A tyrosine, with its broad aromatic ring and polar tip, stands on one helix of the target, a DUF2913 family protein from Xanthomonadaceae. Further along the chain runs a stretch rich in arginine and lysine. The sequence considered here may represent a single domain of the protein.

Target: MKLLRFVISDRDRRTGQPMGLLTLAYQLLRSNDLTKEDDHELRRLVTWMETQVPIPSRLARKRNVSHKETHGVSWMKADAAEAIRHLHFIAEIVRRHGYPVDILQTERPGYVVHEDAWQVVAEPFHGEQG

The starting design is a minibinder of 80 residues, which cannot be placed on the target with confidence.

Starting binder: MRRYRVRMSRTLAAALRLTGESSGEVYLLDAEDLLKVAQFFAANEGSLIDDDVDLDDPDVIAYGEEALRRLGFDWERVDQ

Predicted starting complex, target first:
């Protein structure tokens, strides 16, 4: 199963920390950095994602792998065509505003902690990183 | 009891299955609701928070508040 992940290649300009595409999209919608047209379109795209793609509300994992910092990586299924199309449109807006966006691929996401029709959230295998 | 007043769209609040009281688009989140926000943020940033964490752990609290800040919400902590 081919999985895709849209990532910001640069760090968050305000915090210096790495950022996911949707996190940046939310930040842009709360800023004054967008044109009126881009703001309206980005709101439409993000609202579609919120209503059509479930957001994992709880990620389950056995406690025997511990840690205060446990990393689940969220992947979109490549055959979720409508969701992938929306992510491409979001990425286009984000690129126009100076944030490089890369698309990563995998068929081996790790230990799955959530799966639905659109997405897989998985902890990478030990010694492998997504 | 630690709670958070957060301005959030109804669509996102529903997607996160928040259980707190609301008035318009202002939601009163308890610690379990904040964990849902934190888990959403963590997944978007390539991180994972276990569902059996101690809600009173200062690191969990700090991460939940960071999630609110990084996602750009208007929020305030309300202690009671």
């Amino acid at each position: 199963m081919k999985l895709l992940r849209f990532v910001i290649s640069d760090r968050d300009r305000r915090t210096g920390q790495p950022m996911g595409l949707l996190t940046l999209a939310y930040q842009l919608l709360r800023s004054n950095d967008l044109t009126k047209e881009d703001d309206h379109e980005l709101r439409r795209l993000v609202t579609w994602m919120e209503t059509q793609v479930p957001i994992p509300s709880r990620l389950a994992r056995k406690r025997n792998v511990s840690h205060k910092e446990t990393h689940g990586v969220s992947w979109m299924k490549a055959d979720a065509a409508e969701a992938i199309r929306h992510l491409h449109f979001i990425a286009e807006i984000v690129r126009r505003h100076g944030y490089p966006v890369d698309i990563l691929q995998t068929e081996r996401p790790g230990y799955v902690v959530h799966e639905d029709a659109w997405q897989v959230v998985a902890e990478p295998f030990h010694g492998e990183q997504g | 009891m630690r709670r958070y007043r957060v301005r959030m769209s109804r669509t996102l609040a529903a997607a996160l299955r928040l259980t707190g009281e609301s008035s318009g688009e202002v939601y009163l989140l308890d610690a379990e609701d904040l964990l849902k926000v934190a888990q959403f943020f963590a997944a978007n940033e390539g991180s994972l928070i276990d569902d059996d964490v101690d809600l009173d752990d200062p690191d969990v609290i700090a991460y939940g508040e960071e999630a609110l800040r990084r996602l750009g919400f208007d929020w305030e902590r309300v202690d009671q």

All structures and outcomes here come from computation, and none has been confirmed by experiment. Every substitution is made in the binder, and each variant is built from and compared with the best design so far, called the template.

The first variant changes alanine 15 to serine in the first helix, along with serine 22 to alanine and serine 47 to glutamine in loops. The original residues have no assignable partners. Judged against the template, its predicted hold on the target is neither firmer nor looser. Its placement remains uncertain, and the substitutions are dropped.

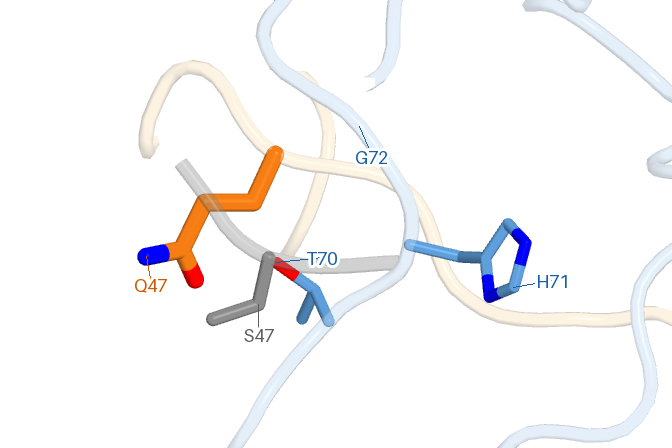
Serine 47 to glutamine near target Thr70, His71 and Gly72, with the old side chain in gray, the new one in orange and target residues in blue. Throughout, dashed lines are the polar contacts of just the one model drawn; some don't hold up in repeat predictions, and the text doesn't count them.

The next variant combines aspartate 50 to isoleucine and phenylalanine 73 to isoleucine, both in loops, with arginine 70 to valine in the third helix. Modeling suggests that the binder loses affinity. Two charges and an aromatic ring give way to branched hydrocarbons at once, so no single change can be blamed.

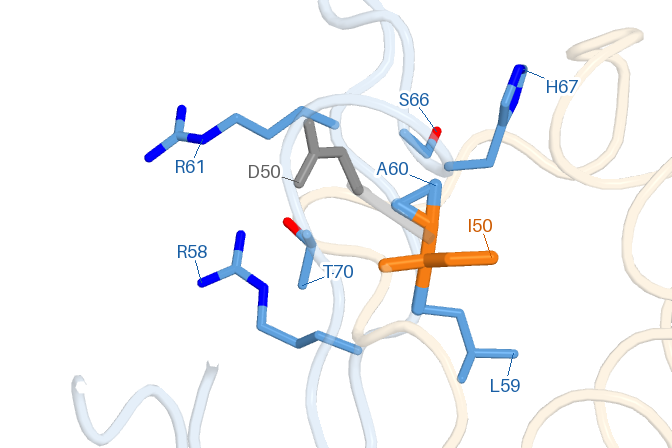
Aspartate 50 to isoleucine, with target Arg58, Leu59, Arg61 and Thr70.

Aspartate 57 to tryptophan replaces a small loop acid, its contacts unknown, with the largest aromatic side chain. Should this substitution be made, recognition of the target is expected to deteriorate. No dependable arrangement of the two chains emerges to explain why.

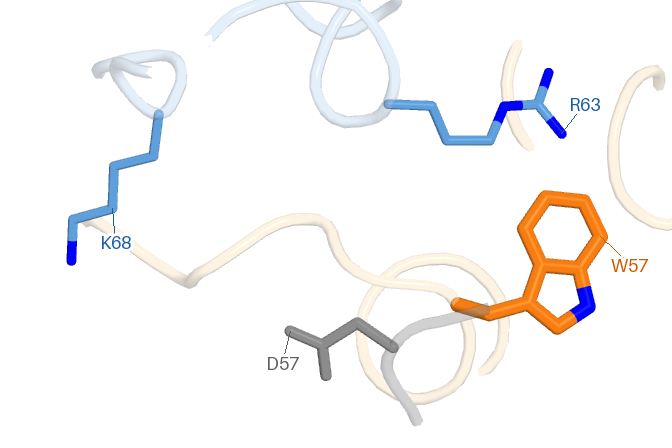
Aspartate 57 to tryptophan, with target Arg63 and Lys68.

Threonine 11 to serine removes a methyl group from the first helix while keeping the hydroxyl. In the prediction, it appears inconsequential for binding. The binder still lacks a defined position, and the template keeps its threonine.

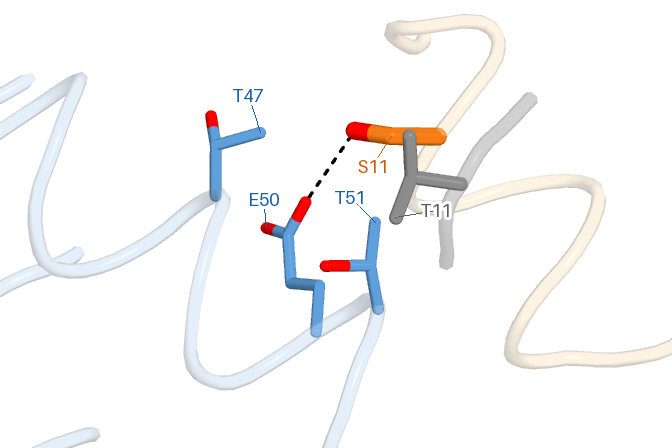
Threonine 11 to serine, with target Thr47, Glu50 and Thr51.

Leucine 35 to valine shortens a hydrophobic side chain in the second helix. As a result, computed affinity holds about level. Valine generally suits helices less well than leucine, but no clear penalty shows here, and the template stays as it is.

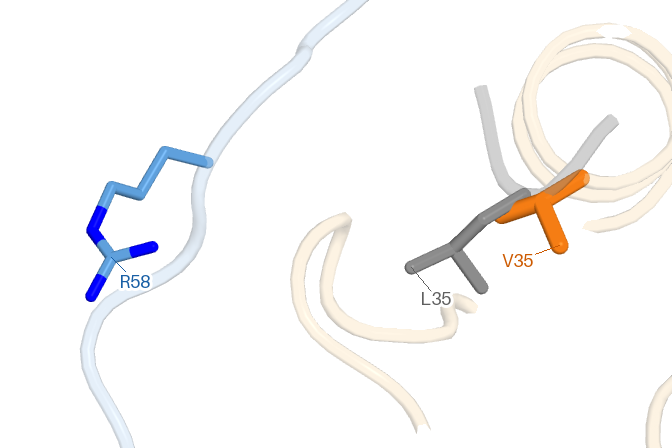
Leucine 35 to valine, with target Arg58.

Phenylalanine 40 to aspartate, also in the second helix, exchanges an aromatic ring for a short acid. In brief, the prediction is for worse binding. Neither design offers trustworthy contacts, although lost hydrophobic packing is a plausible cause.

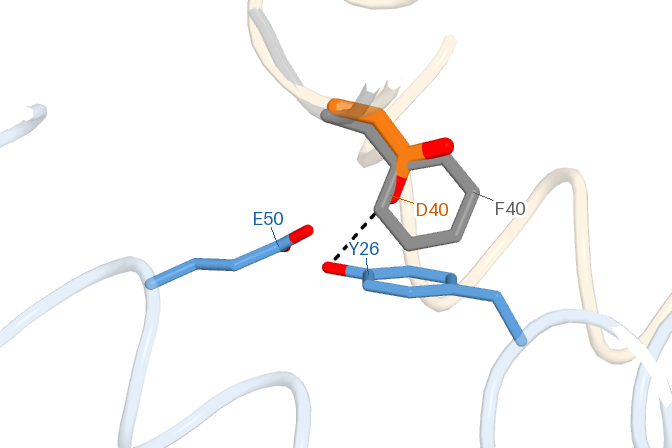
Phenylalanine 40 to aspartate near target Tyr26 and Glu50, with the old binder laid onto the new pose.

Phenylalanine 40 to tyrosine keeps that ring and adds a hydroxyl. Relative to the template, the modeled grip on the target is looser. Both replacements add polarity, which suggests that this position prefers a wholly nonpolar side chain.

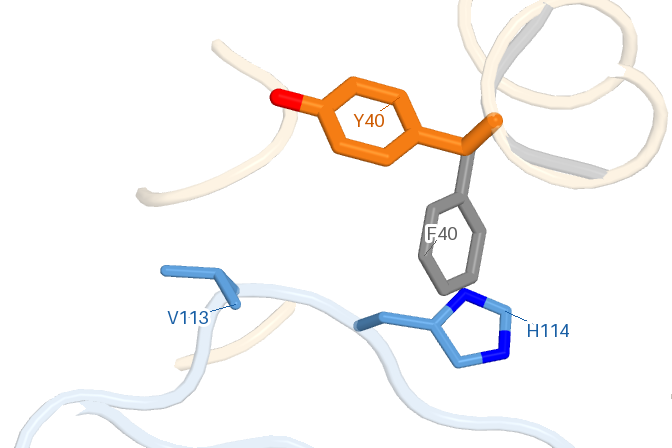
Phenylalanine 40 to tyrosine near target Val113 and His114, with the old binder laid onto the new pose.

Glutamine 39 to lysine puts a positive charge in place of the neighboring neutral amide. The calculations suggest that the binder gives up affinity. Repulsion from the target's basic stretch is conceivable, but the geometry is too uncertain to establish it.

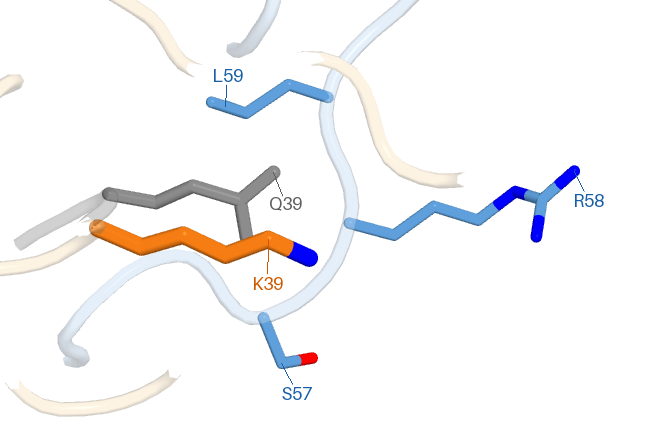
Glutamine 39 to lysine, with target Ser57, Arg58 and Leu59.

Aspartate 52 to glutamate lengthens a loop acid by one methylene group. With this substitution, recognition is predicted to continue essentially unaltered. The complex is still poorly defined, and the starting design remains the template.

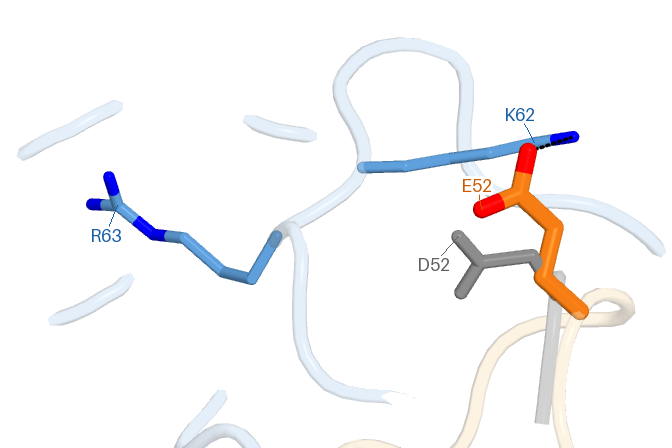
Aspartate 52 to glutamate, with target Lys62 and Arg63.

Another variant joins glutamine 39 to isoleucine in the second helix, leucine 48 to alanine in the following loop, and arginine 70 to aspartate in the third helix. None of the outgoing residues has a known partner. The combination appears beneficial to predicted binding and becomes the template.

The binder now takes a definite position. Its Ala48 rests against target Gly72, and their backbones share a hydrogen bond. The backbone of binder Asp70 bonds to target Gln27, while binder Ile39 only grazes target Pro56 and Ser57. A smaller residue at position 48 may let the main chains approach, but this variant alone cannot apportion the credit.

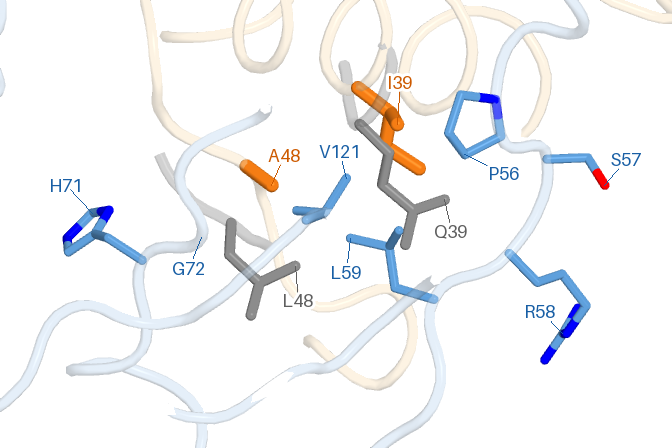
Leucine 48 to alanine and glutamine 39 to isoleucine, with target Pro56, Ser57, Leu59, His71, Gly72 and Val121.

Isoleucine 39 to glutamine restores the original residue where the isoleucine brushes target Pro56 and Ser57. As a result, predicted affinity increases greatly, and this variant, retaining Ala48 and Asp70, becomes the template.

Gln39 lies against target Ser57, and the binder shifts. Its Phe40 now meets target Glu50, its Asn44 meets target Tyr26, and its Gly46 forms a main-chain hydrogen bond with target Ser74. In exchange, binder Leu16 and Arg17 leave target Ile55, and binder Ser47 loses its backbone pairing with target Gly72. A neutral amide probably suits this polar edge better than isoleucine or lysine, though the gain may belong to the whole rearrangement.

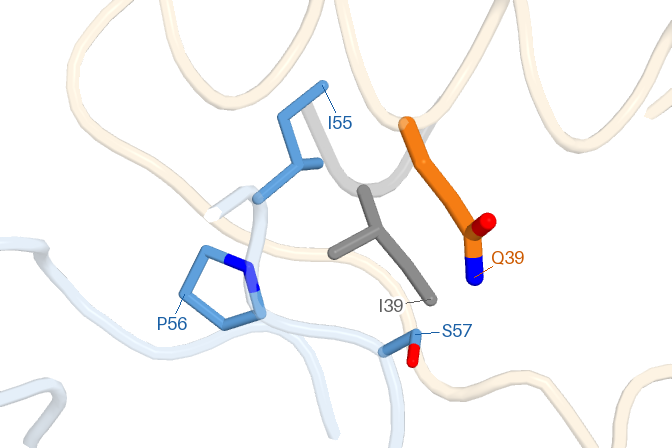
Isoleucine 39 to glutamine, with target Ile55, Pro56 and Ser57.

Serine 23 to aspartate adds a charge at a loop position with no lasting target contact. The forecast, in short, is little or no change in binding. The aspartate finds no partner either, which probably explains the indifference, and it is not kept.

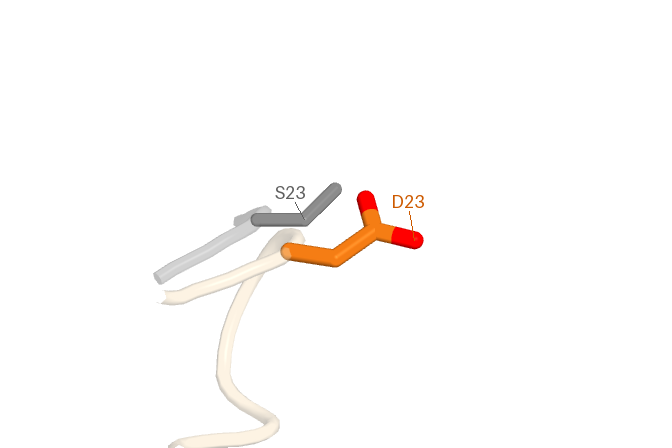
Serine 23 to aspartate, with no target residue close enough to be drawn.

Aspartate 50 to glutamate extends a loop residue that lies against target Leu59, hydrogen bonds to its backbone and forms a salt bridge with target Arg61. Compared with the template, the computed hold is far looser. The binder no longer has a reliable placement. Since charge is conserved, reach is the likely problem: an extra methylene could carry the carboxylate past its backbone partner.

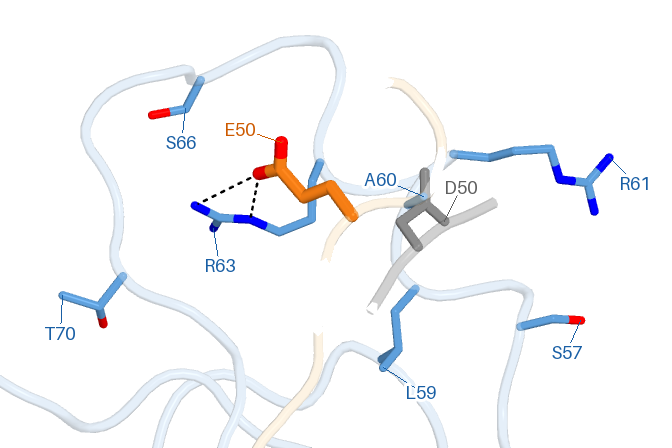
Aspartate 50 to glutamate, with target Ser57, Leu59, Arg61 and Arg63.

The following variant changes leucine 12 to alanine, alanine 15 to serine and aspartate 70 to arginine. In the template, Leu12 leans on target Glu50, Ala15 just reaches that same residue, and Asp70 skims target Gln27 and Arg30. Modeling indicates a large loss of affinity. The position of the binder becomes uncertain. Lost packing in the first helix and a positive charge beside target Arg30 are both candidate causes, and they cannot be separated here.

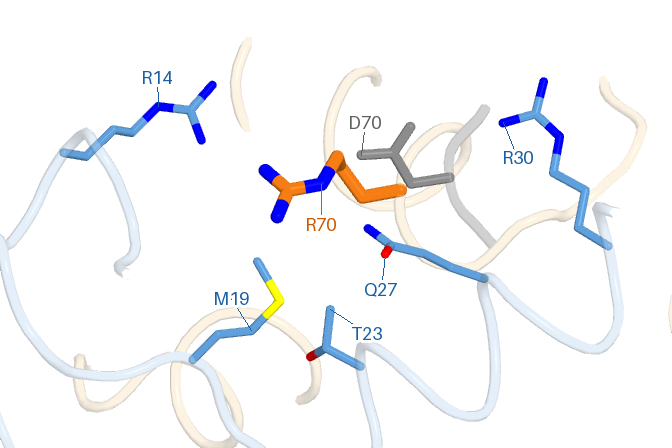
Aspartate 70 to arginine, with target Arg14, Thr23, Gln27 and Arg30.

Alanine 48 to leucine returns the starting side chain to the loop. The alanine now nestles against target Leu59 and Val121, and its backbone pairs with that of target His71. Should leucine return, recognition is predicted to deteriorate sharply. No well-defined complex survives. This single substitution isolates the importance of Ala48, whose methyl group presumably fits a space where leucine would force the backbones apart.

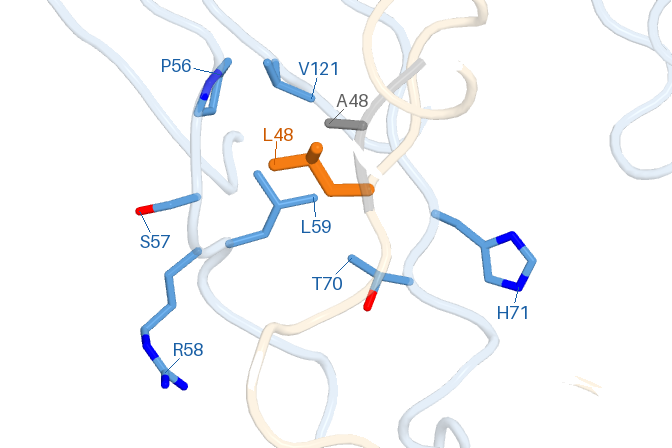
Alanine 48 to leucine, with target Leu59, Thr70, His71 and Val121.

Leucine 28 to glutamate alters a residue of the second strand that has no consistent contact with the target. The substitution appears detrimental to modeled binding. Glutamate makes no steady contact either, so the interface does not explain the loss. A charge here may disturb the binder's own fold.

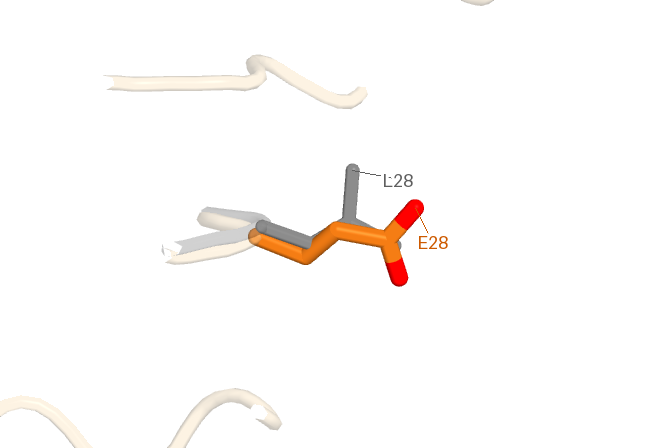
Leucine 28 to glutamate, with no target residue near enough to show.

Alanine 48 to valine is next combined with aspartate 51 to asparagine and glutamate 66 to lysine. Binder Ala48 adjoins target Leu59, His71 and Val121, and binder Asp51 lies against target Ser57, backbone bonded to backbone. Glu66, in the binder's third helix, has no regular partner. With these changes, predicted affinity decreases steeply, and the binding geometry is lost. Crowding by valine would agree with the leucine result, but the two charge changes could also weaken attraction to the basic target loop.

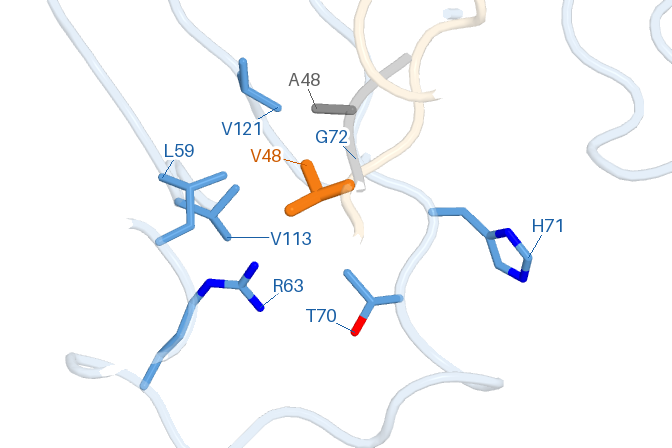
Alanine 48 to valine, with target Leu59, His71, Gly72 and Val121.

Aspartate 57 to lysine reverses the charge of a loop residue in glancing contact with target Lys68. Put briefly, much worse binding is expected. The new lysine has no stable partner. Binder Glu45, Asp70 and Leu71 gain contacts with target Asp12, Gln27 and Thr23, respectively. However, binder Phe40 leaves target Glu50, and binder Ala48 and Asp50 lose their hydrogen bonds to the backbones of target His71 and Leu59. Tryptophan also fared worse here, so the acid may help seat the loop against a positive surface.

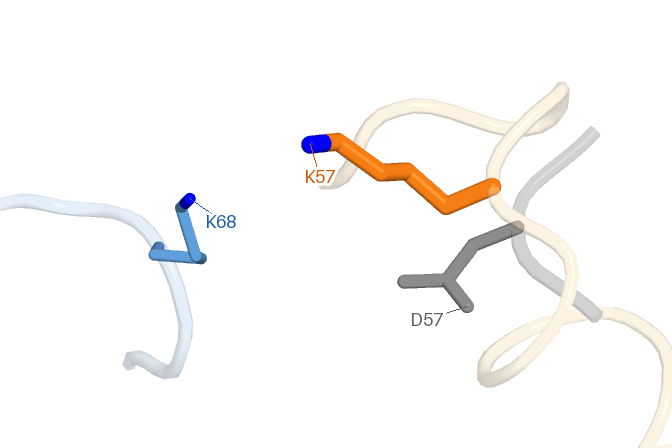
Aspartate 57 to lysine, with target Lys68.

Aspartate 70 to leucine places a hydrophobic residue in the third helix, where the acid lightly contacts target Gln27 and Arg30. Judged against the template, the predicted hold is firmer, and the substitution is kept.

The backbone of Leu70 hydrogen bonds to target Gln27. Binder Glu45 gains a bond to the backbone of target Gly20, the backbone of binder Asp50 bonds to target His71, and binder Leu71 settles on target Thr23. Binder Asn44 and Tyr63 part from target Tyr26 and Arg14, respectively. Aspartate can make the same bond to Gln27, so leucine may act indirectly, perhaps by steadying the helix. The earlier valine and arginine substitutions came with other changes and do not test this idea.

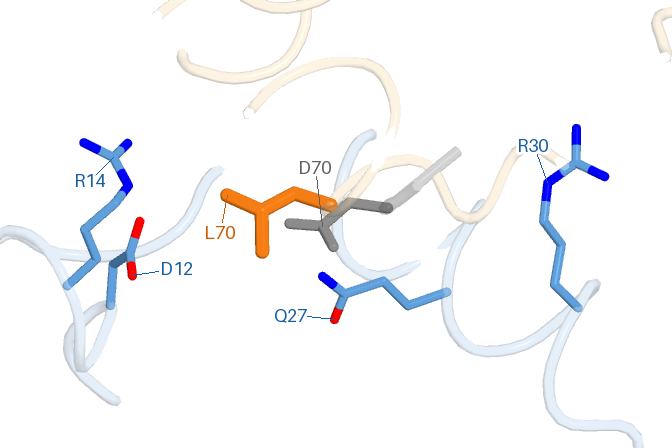
Aspartate 70 to leucine, with target Asp12, Arg14, Gln27 and Arg30.

This variant is the best design overall, with a confidently modeled interface and far better predicted binding than the start. It differs from the starting binder only by leucine 48 to alanine and arginine 70 to leucine.

Final binder: MRRYRVRMSRTLAAALRLTGESSGEVYLLDAEDLLKVAQFFAANEGSAIDDDVDLDDPDVIAYGEEALRLLGFDWERVDQ

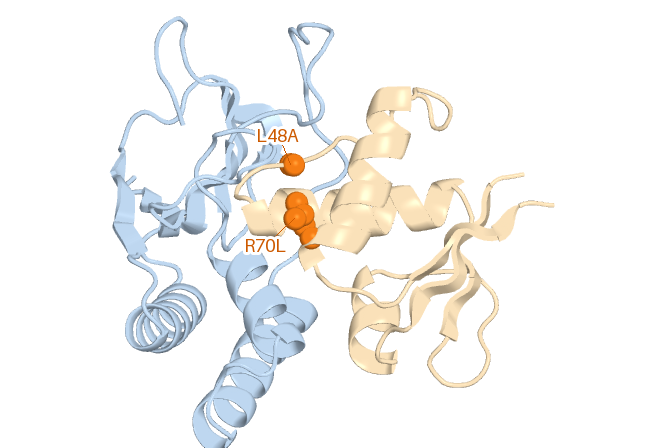
The final complex, with the target in pale blue, the binder in pale orange and the side chains that differ from the start as orange spheres.

For this target, the predictions favor above all a binder loop that comes close enough to pair backbone with backbone. Binder Gly46, Ala48 and Asp51 do so with target Ser74, His71 and Ser57, respectively. Position 48 calls for a small side chain against target Leu59 and Val121, and position 50 for the short reach of aspartate toward the backbone of target Leu59. Aspartate is also preferred at binder position 57, and neutral glutamine at 39.

Around this loop, the favored design supplies nonpolar helical residues. Its Phe40 lies against target Tyr26 and Ile55, its Leu71 against target Thr23 and Tyr26, and its Leu12 and Ala15 against target Glu50, while leucine is preferred to aspartate at its position 70. The predictions argue against bulk at binder position 48, a longer acid at 50, lysine at 39 or 57, added polarity at 40, and an acid in place of the strand residue Leu28.